Researcher: The target is Stage 0 sporulation protein A from Eubacteriales.

Target sequence: MDTIIRETLRPFGITRNYRGYPQTVRAIALVLEDESRLLNVTEEIYEVVALQTWCHPSNVERNIRTVVLCAWHTNRPLLVKMAGFTLTAPPRASQFIDIIASYIQREVLSDPSRRVLI

Starting minibinder: MTKEEGERLIRELIEALRRADASGDEEEYRRIGRALMRAHRETFTSDEEARAFYQELIRQGVSLEKLYRALA

This is the structural model for those sequences.
């Protein structure tokens, strides 16, 4: 699962240089396991990730937002394509997580031939 | 809650988590996981404080793997 997420993020220039990289990977993984976590991102995603990465919850969202800005500036066309709707500004952290998780569900996990290659 | 009190609570909760896991009490295991999230939030004022604490736990041989399962 994490390998799929990391490969999906690679075209955005997101690497271990960002404090938010492991946090973004974990956040997306949580949503792939249970999409209802998006109904309460602070408690269901950010606080969980904070404990898992030994950070304060307030820093998790900020760190992920930095990753989102990197993705927006590095490869906006790909992000818009993955979203499937118009983005006129960088998405919020929760929107980005939703966009990437939804993309993986639609394009990677729902296609058995692609899963075999991973 | 002081940092020292919070760290003591986190250690106690990690021990209780290990016991709940060994006894197979899944409801208690998840309840303790939520308490750990609250204790973590309330104990540390910086990422550096939190990392130092958990790194020291790992150096002392404490496994955090079961904690992460409780949060899943």
């Amino acid at each position: 699962m994490d390998t799929i997420i990391r490969e999906t993020l690679r075209p955005f220039g997101i690497t271990r240089n960002y404090r938010g990289y492991p946090q973004t990977v974990r956040a997306i993984a949580l949503v792939l396991e249970d999409e209802s976590r998006l109904l309460n991102v602070t408690e269901e995603i950010y606080e969980v990730v904070a404990l898992q990465t030994w950070c304060h919850p307030s820093n998790v969202e900020r760190n992920i937002r930095t990753v989102v800005l990197c993705a927006w500036h590095t490869n906006r066309p790909l992000l818009v394509k993955m979203a499937g709707f118009t983005l006129t500004a960088p998405p919020r952290a929760s929107q980005f997580i939703d966009i990437i998780a939804s993309y993986i569900q639609r394009e990677v996990l729902s296609d058995p031939s692609r899963r075999v290659l991973i | 809650m002081t940092k020292e009190e919070g760290e003591r609570l986190i250690r106690e909760l990690i021990e209780a988590l290990r016991r709940a896991d060994a006894s197979g009490d899944e409801e208690e295991y998840r309840r303790i996981g939520r308490a750990l999230m609250r204790a973590h939030r309330e104990t540390f004022t910086s990422d550096e404080e939190a990392r130092a604490f958990y790194q020291e736990l790992i150096r002392q041989g404490v496994s955090l793997e079961k904690l992460y399962r409780a949060l899943a």

Modeller: All structures and effects on binding here are computed estimates, untested by experiment.

Researcher: What does D47→F, in the binder's third helix, do?

Modeller: Predicted affinity decreases. The aspartate rests against target C55 and N59, hydrogen-bonding to N59 and the backbone of H56. Phenylalanine's side chain cannot form those bonds, which may be why the variant has no reliable binding pose. The parent sequence, meaning the best design so far, is unchanged.

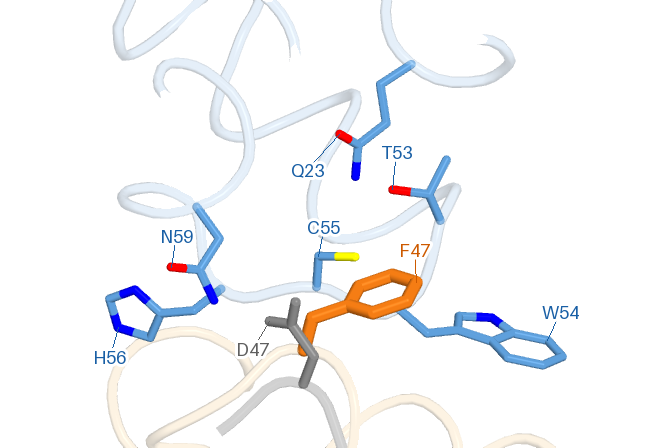
Binder D47→F overlaid on the parent's pose, with the old side chain gray, the new one orange, and target Q23, T53, W54, C55, H56 and N59 blue. Only one of the repeated predictions is pictured each time, with dashes for its possible hydrogen bonds; the text counts only contacts that most of the models share.

Researcher: And R41→K, in the binder's second helix?

Modeller: The modelled interaction is about as strong as before. Lysine keeps arginine's salt bridge to target E47 and its contact with P57, so the shared positive charge seems sufficient here. Packing against E47 goes, as does the hydrogen bond from binder Y68 to target W54. R41 stays.

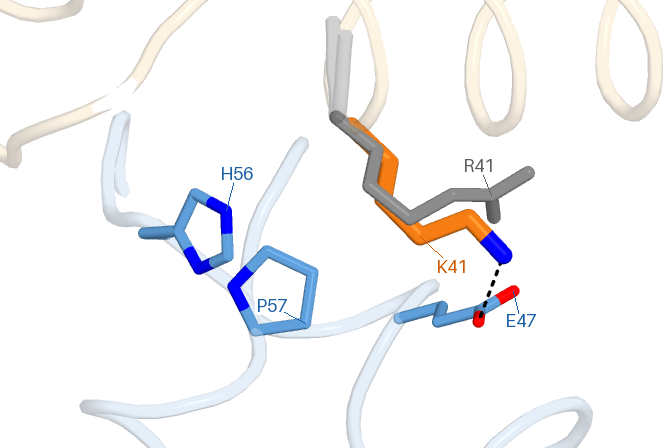
Binder R41→K beside target E47, H56 and P57.

Researcher: How does Y54→E fare, in the binder's third helix?

Modeller: It is inferior by the score. The tyrosine lies against target W54, whereas the glutamate variant cannot be placed with confidence. A charged carboxylate is probably a poor substitute for a ring beside tryptophan.

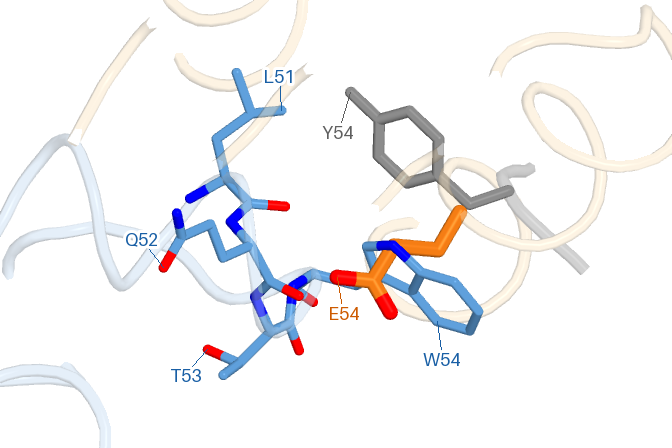
Binder Y54→E overlaid on the parent's pose, with target L51, Q52, T53 and W54.

Researcher: Suppose the binder takes H40→N in helix two and Q60→E in helix three.

Modeller: The modelled interaction gets weaker, and the pose becomes uncertain. Binder H40 touches target L51 and W54 and hydrogen-bonds to the C55 backbone, while Q60 has no consistent partner. The smaller asparagine may fail to reproduce those contacts, but the replacements' effects cannot be separated.

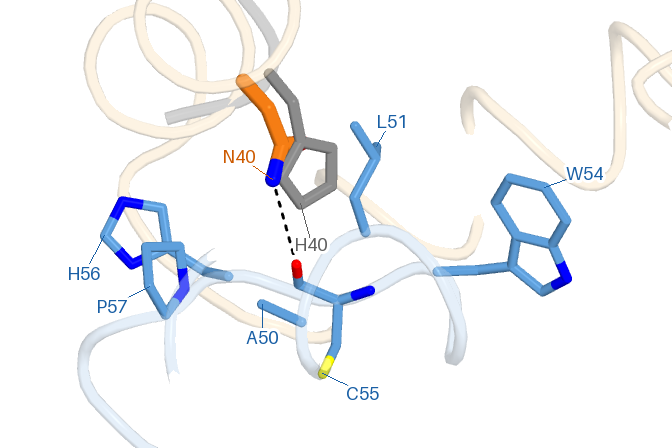
Binder H40→N among target A50, L51, W54, C55, H56 and P57.

Researcher: What about M37→I with H40→I, both in the binder's second helix?

Modeller: Predicted affinity increases, and this becomes the parent sequence. Binder M37 lies against target E47 and V48, while I37 meets E47 and L51. Binder I40 gives up histidine's contacts and only grazes target H56.

The binder also shifts. Its R34 gains a salt bridge to target E44 and a hydrogen bond to the E43 backbone, and its R41 reaches target T42. Binder Y68 loses its bond to target W54, and binder L71 leaves target L51. The new seating may suit the target's acidic patch, though neither replacement can be credited alone.

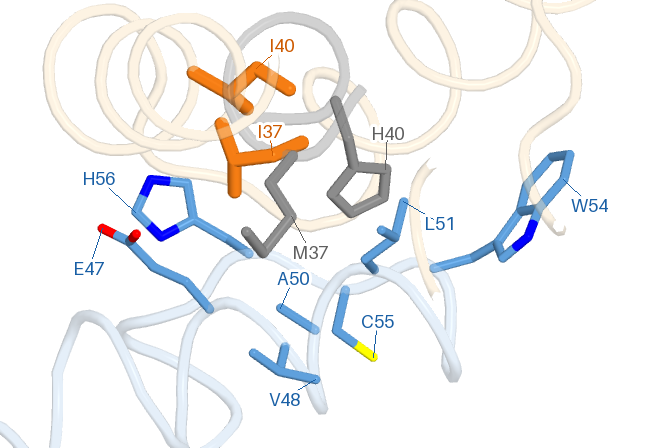
Binder M37→I and H40→I with target E47, V48, A50, L51, W54, C55 and H56.

Researcher: What follows from I58→W in the binder's third helix?

Modeller: A weaker modelled interaction. Isoleucine sits against target W54, and with tryptophan no dependable pose emerges. The larger ring may crowd the binder side chains gathered around that target residue.

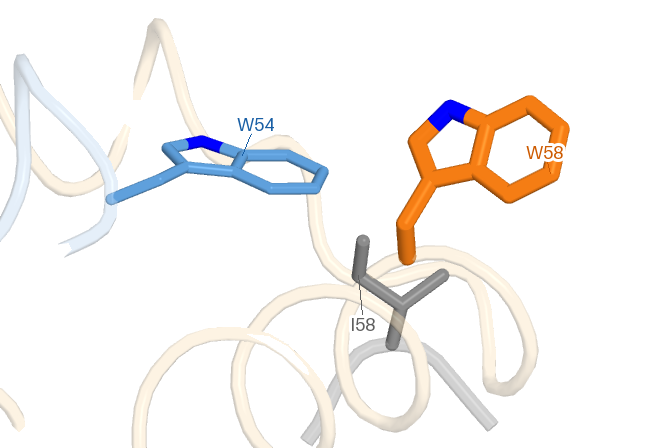
Binder I58→W next to target W54.

Researcher: And the binder pair R41→L in helix two and A50→L in helix three?

Modeller: That variant is inferior by the score. Binder L41 still touches target E47 and P57, but lacks arginine's E47 salt bridge, T42 contact and backbone bond to H56. Binder L50 adds target C55 to alanine's contact with H56. Among other changes, binder R38 bridges to target E47, binder R30 approaches the like-charged target R37, and binder Y54 loses a bond to the target C55 backbone. Lost charge or added bulk could be responsible.

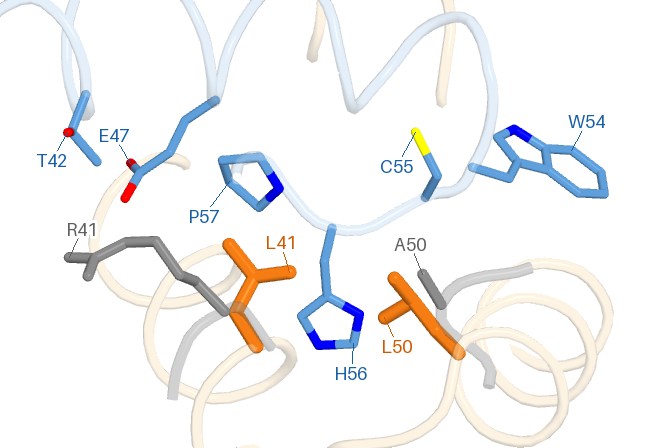
Binder R41→L and A50→L with target T42, E47, W54, C55, H56 and P57.

Researcher: What happens with binder Y54→M?

Modeller: Predicted affinity decreases sharply, with no trustworthy pose. In this parent sequence, tyrosine contacts target L51 and W54 and hydrogen-bonds to the C55 backbone. Methionine has neither ring nor hydroxyl, which suggests that hydrophobicity alone is insufficient.

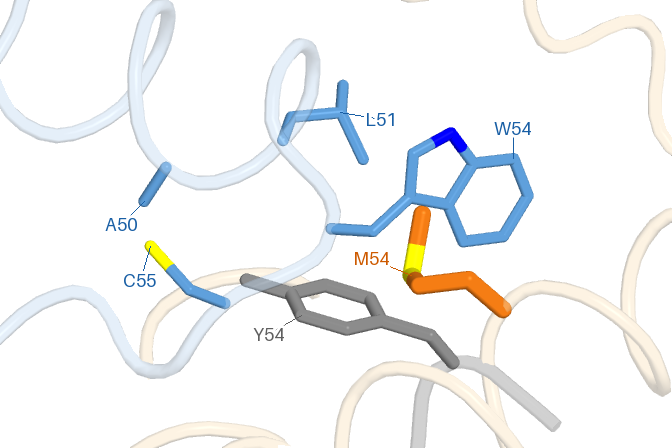
Binder Y54→M near target A50, L51, W54 and C55.

Researcher: How about F44→Y, in the loop between the binder's second and third helices?

Modeller: The modelled interaction gets stronger, so Y44 joins the parent sequence. Both residues hydrogen-bond through their backbone to target H56. The added hydroxyl has no evident target partner, so the contacts leave the gain unexplained.

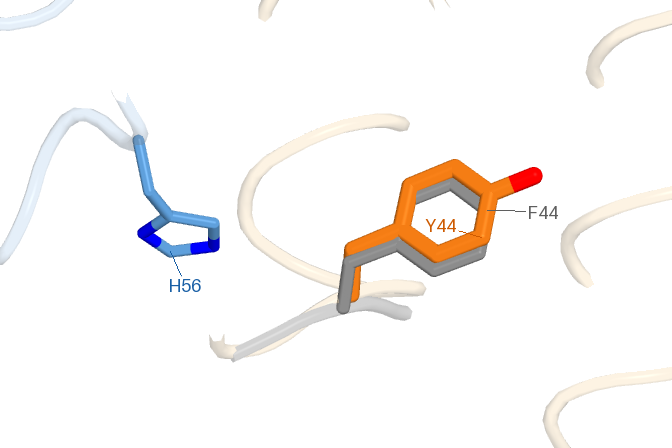
Binder F44→Y beside target H56.

Researcher: What does binder D47→Q do?

Modeller: It is far inferior by the score. Glutamine keeps the target C55 contact and the hydrogen bonds to N59 and the H56 backbone. It even adds one to the target W54 backbone, and binder L71 gains contact with target V48, although packing against target N59 is lost. These contacts hardly explain so large a drop; aspartate's charge or shorter reach may matter.

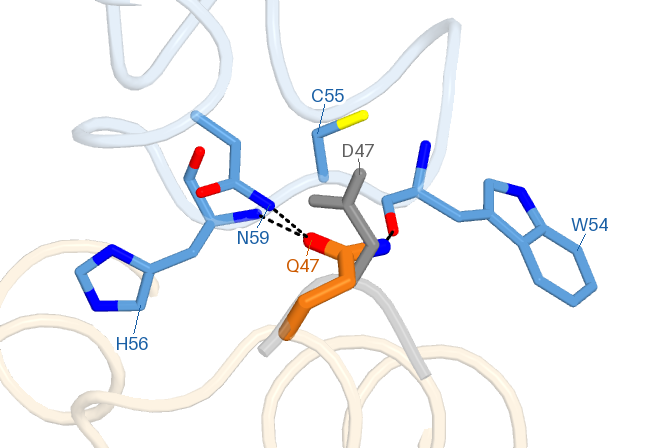
Binder D47→Q with target W54, C55, H56 and N59.

Researcher: And D47→L at the same position?

Modeller: The modelled interaction gets much weaker, and the binder's placement is unresolved. Leucine branches like aspartate, but its side chain cannot hydrogen-bond to target H56 or N59. Shape alone apparently does not satisfy this polar site.

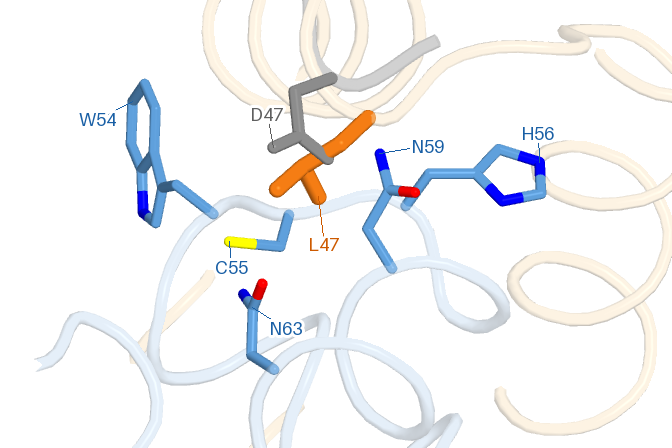
Binder D47→L overlaid on the parent's pose, with target W54, C55, H56, N59 and N63.

Researcher: What comes of combining Y54→K and I58→E in the binder's third helix?

Modeller: A large decrease in predicted affinity, without a reliable pose. Both original residues touch target W54, and the tyrosine also meets target L51 and now bonds to the backbones of target A50 and C55. Burying charges against this hydrophobic patch is probably costly, though each replacement's share is unknown.

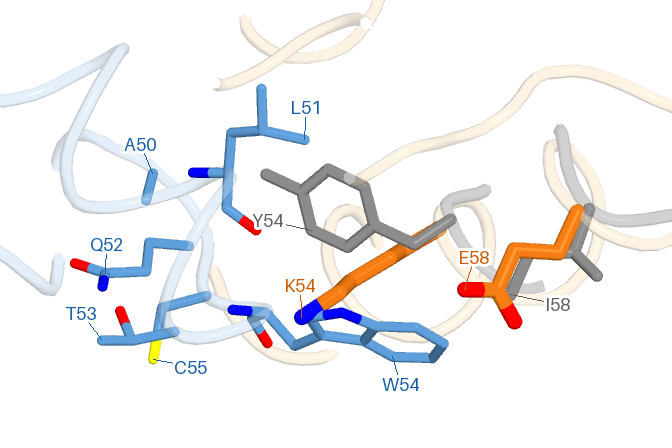
Binder Y54→K and I58→E overlaid on the parent's pose, with target A50, L51, Q52, T53, W54 and C55.

Researcher: How does R38→W, in the binder's second helix, compare?

Modeller: Predicted affinity decreases. Arginine forms a salt bridge with target E43, whereas tryptophan merely brushes target E47. A new bridge between binder D47 and target R19 apparently fails to compensate for the lost charge pairing.

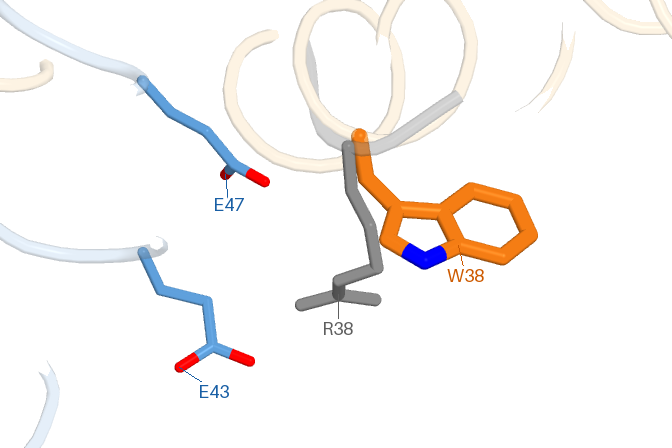
Binder R38→W near target E43 and E47.

Researcher: What about binder Y54→Q?

Modeller: By the score it is far inferior, and its pose is uncertain. Glutamine can form hydrogen bonds, but probably cannot both reach the backbone of target A50 and C55 and cover L51 and W54 as tyrosine does.

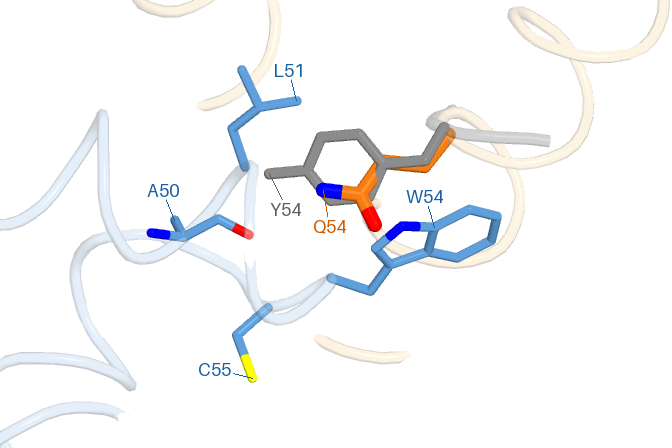
Binder Y54→Q overlaid on the parent's pose, with target A50, L51, W54 and C55.

Researcher: And I37→A in the binder's second helix?

Modeller: Predicted affinity is essentially unchanged. Alanine touches target E47 just as isoleucine does, although binder Y68 loses contact with target L51. A large side chain seems unnecessary here. The parent sequence keeps I37.

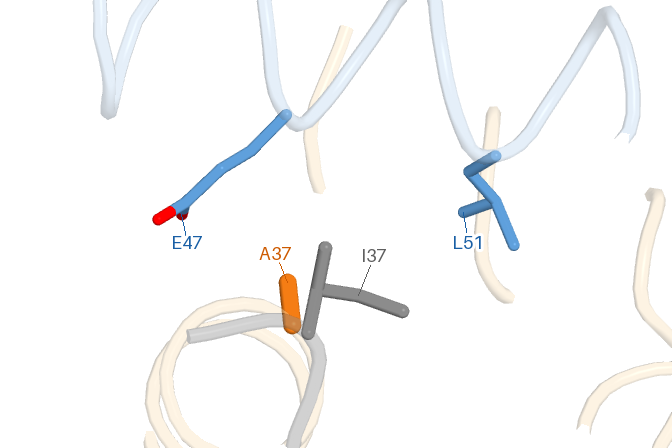
Binder I37→A beside target E47 and L51.

Researcher: Suppose binder Y54→L comes with L64→N, in helix four.

Modeller: The modelled interaction becomes far weaker, with no convincing placement. Leucine lacks tyrosine's ring and its bonds to the target backbone, while asparagine puts a polar group where binder L64 meets target W54. Either could undermine the packing around that tryptophan.

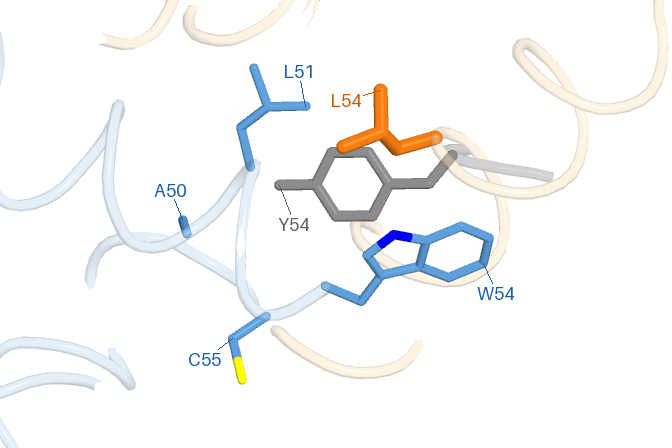
Binder Y54→L overlaid on the parent's pose, with target A50, L51, W54 and C55.

Researcher: What does binder D47→F do in the current parent sequence?

Modeller: Predicted affinity decreases steeply, and again the pose is unreliable. Aspartate's bonds to target N59 and the H56 backbone have persisted through the accepted replacements, and a bulky nonpolar ring presumably still cannot stand in for them.

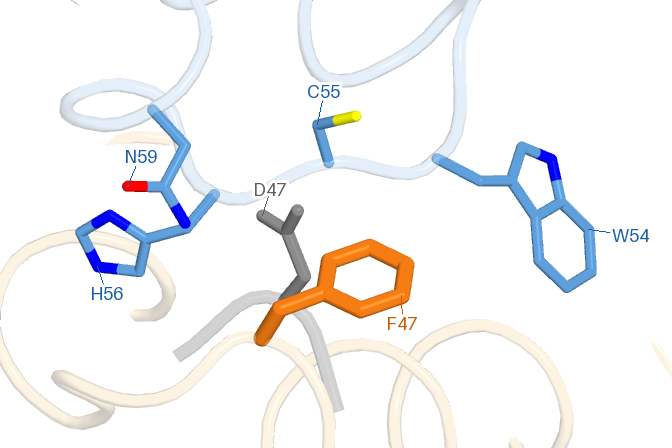
Binder D47→F overlaid on the parent's pose, with target W54, C55, H56 and N59.

Researcher: How does I40→M fare, in the binder's second helix?

Modeller: It is superior by the score and enters the parent sequence. Isoleucine only skims target H56 and P57, whereas methionine settles against P57. Its longer, flexible side chain probably reaches the proline ring more easily.

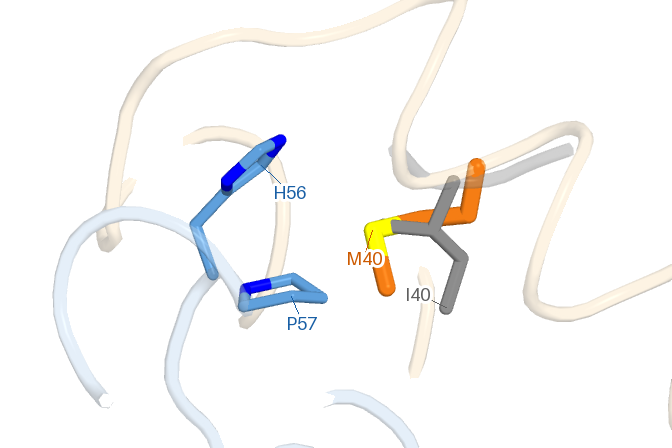
Binder I40→M with target H56 and P57.

Researcher: And A50→I, in the binder's third helix?

Modeller: The modelled interaction gets much weaker. Both residues touch target C55 and H56, and binder Y54 gains packing against C55. However, binder D47 loses its target C55 contact and its bonds to H56 and N59. The branched side chain seems to push the neighbouring aspartate off its site, so alanine stays.

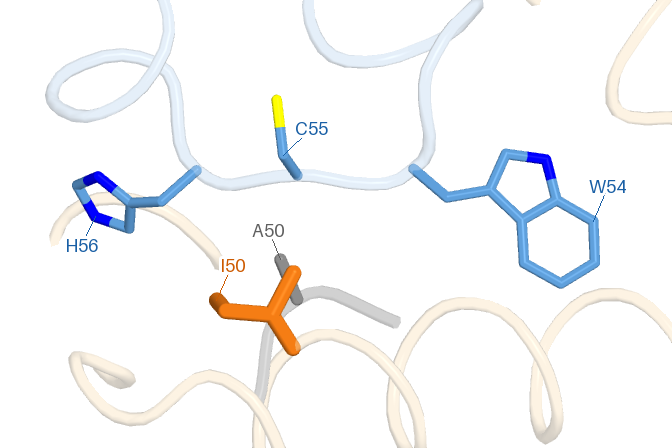
Binder A50→I beside target W54, C55 and H56.

Researcher: Which design is best overall?

Modeller: The one carrying M37→I, H40→M and F44→Y. Its predicted affinity is far above that of the start, and its interface is modelled with confidence.

Final sequence: MTKEEGERLIRELIEALRRADASGDEEEYRRIGRALIRAMRETYTSDEEARAFYQELIRQGVSLEKLYRALA

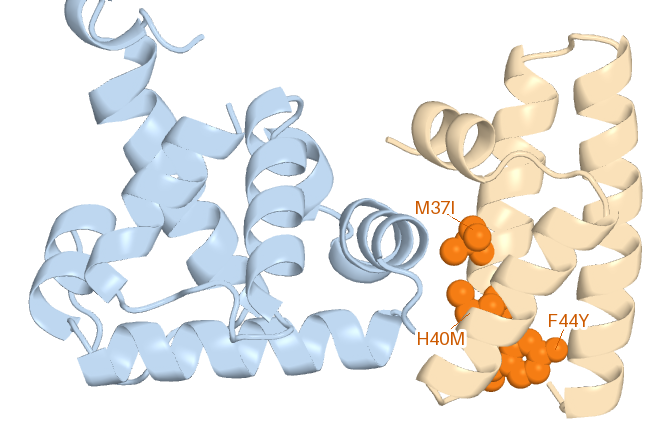
The whole final complex, with the target pale blue, the binder pale orange, and the changed binder side chains I37, M40 and Y44 as orange spheres.

Researcher: What does this target want from a binder?

Modeller: The predictions favor tyrosine at binder position 54, covering target L51 and W54 while bonding to the nearby backbone, with hydrophobic binder I58, L64 and L67 around the same patch. They also favor aspartate at binder position 47, bonded to target H56 and N59, with a small alanine at binder position 50 apparently leaving it room.

Along the binder's second helix, positive R34, R38 and R41 pair with target E44, E43 and E47, respectively; lysine does about as well at 41 in the starting design. Methionine is preferred at binder position 40, against target P57, and tyrosine at 44 for reasons unclear, while 37 tolerates alanine.

The predictions argue against replacing binder D47 or Y54, adding bulk at binder positions 50 or 58, or giving up positive charge opposite the target's glutamates.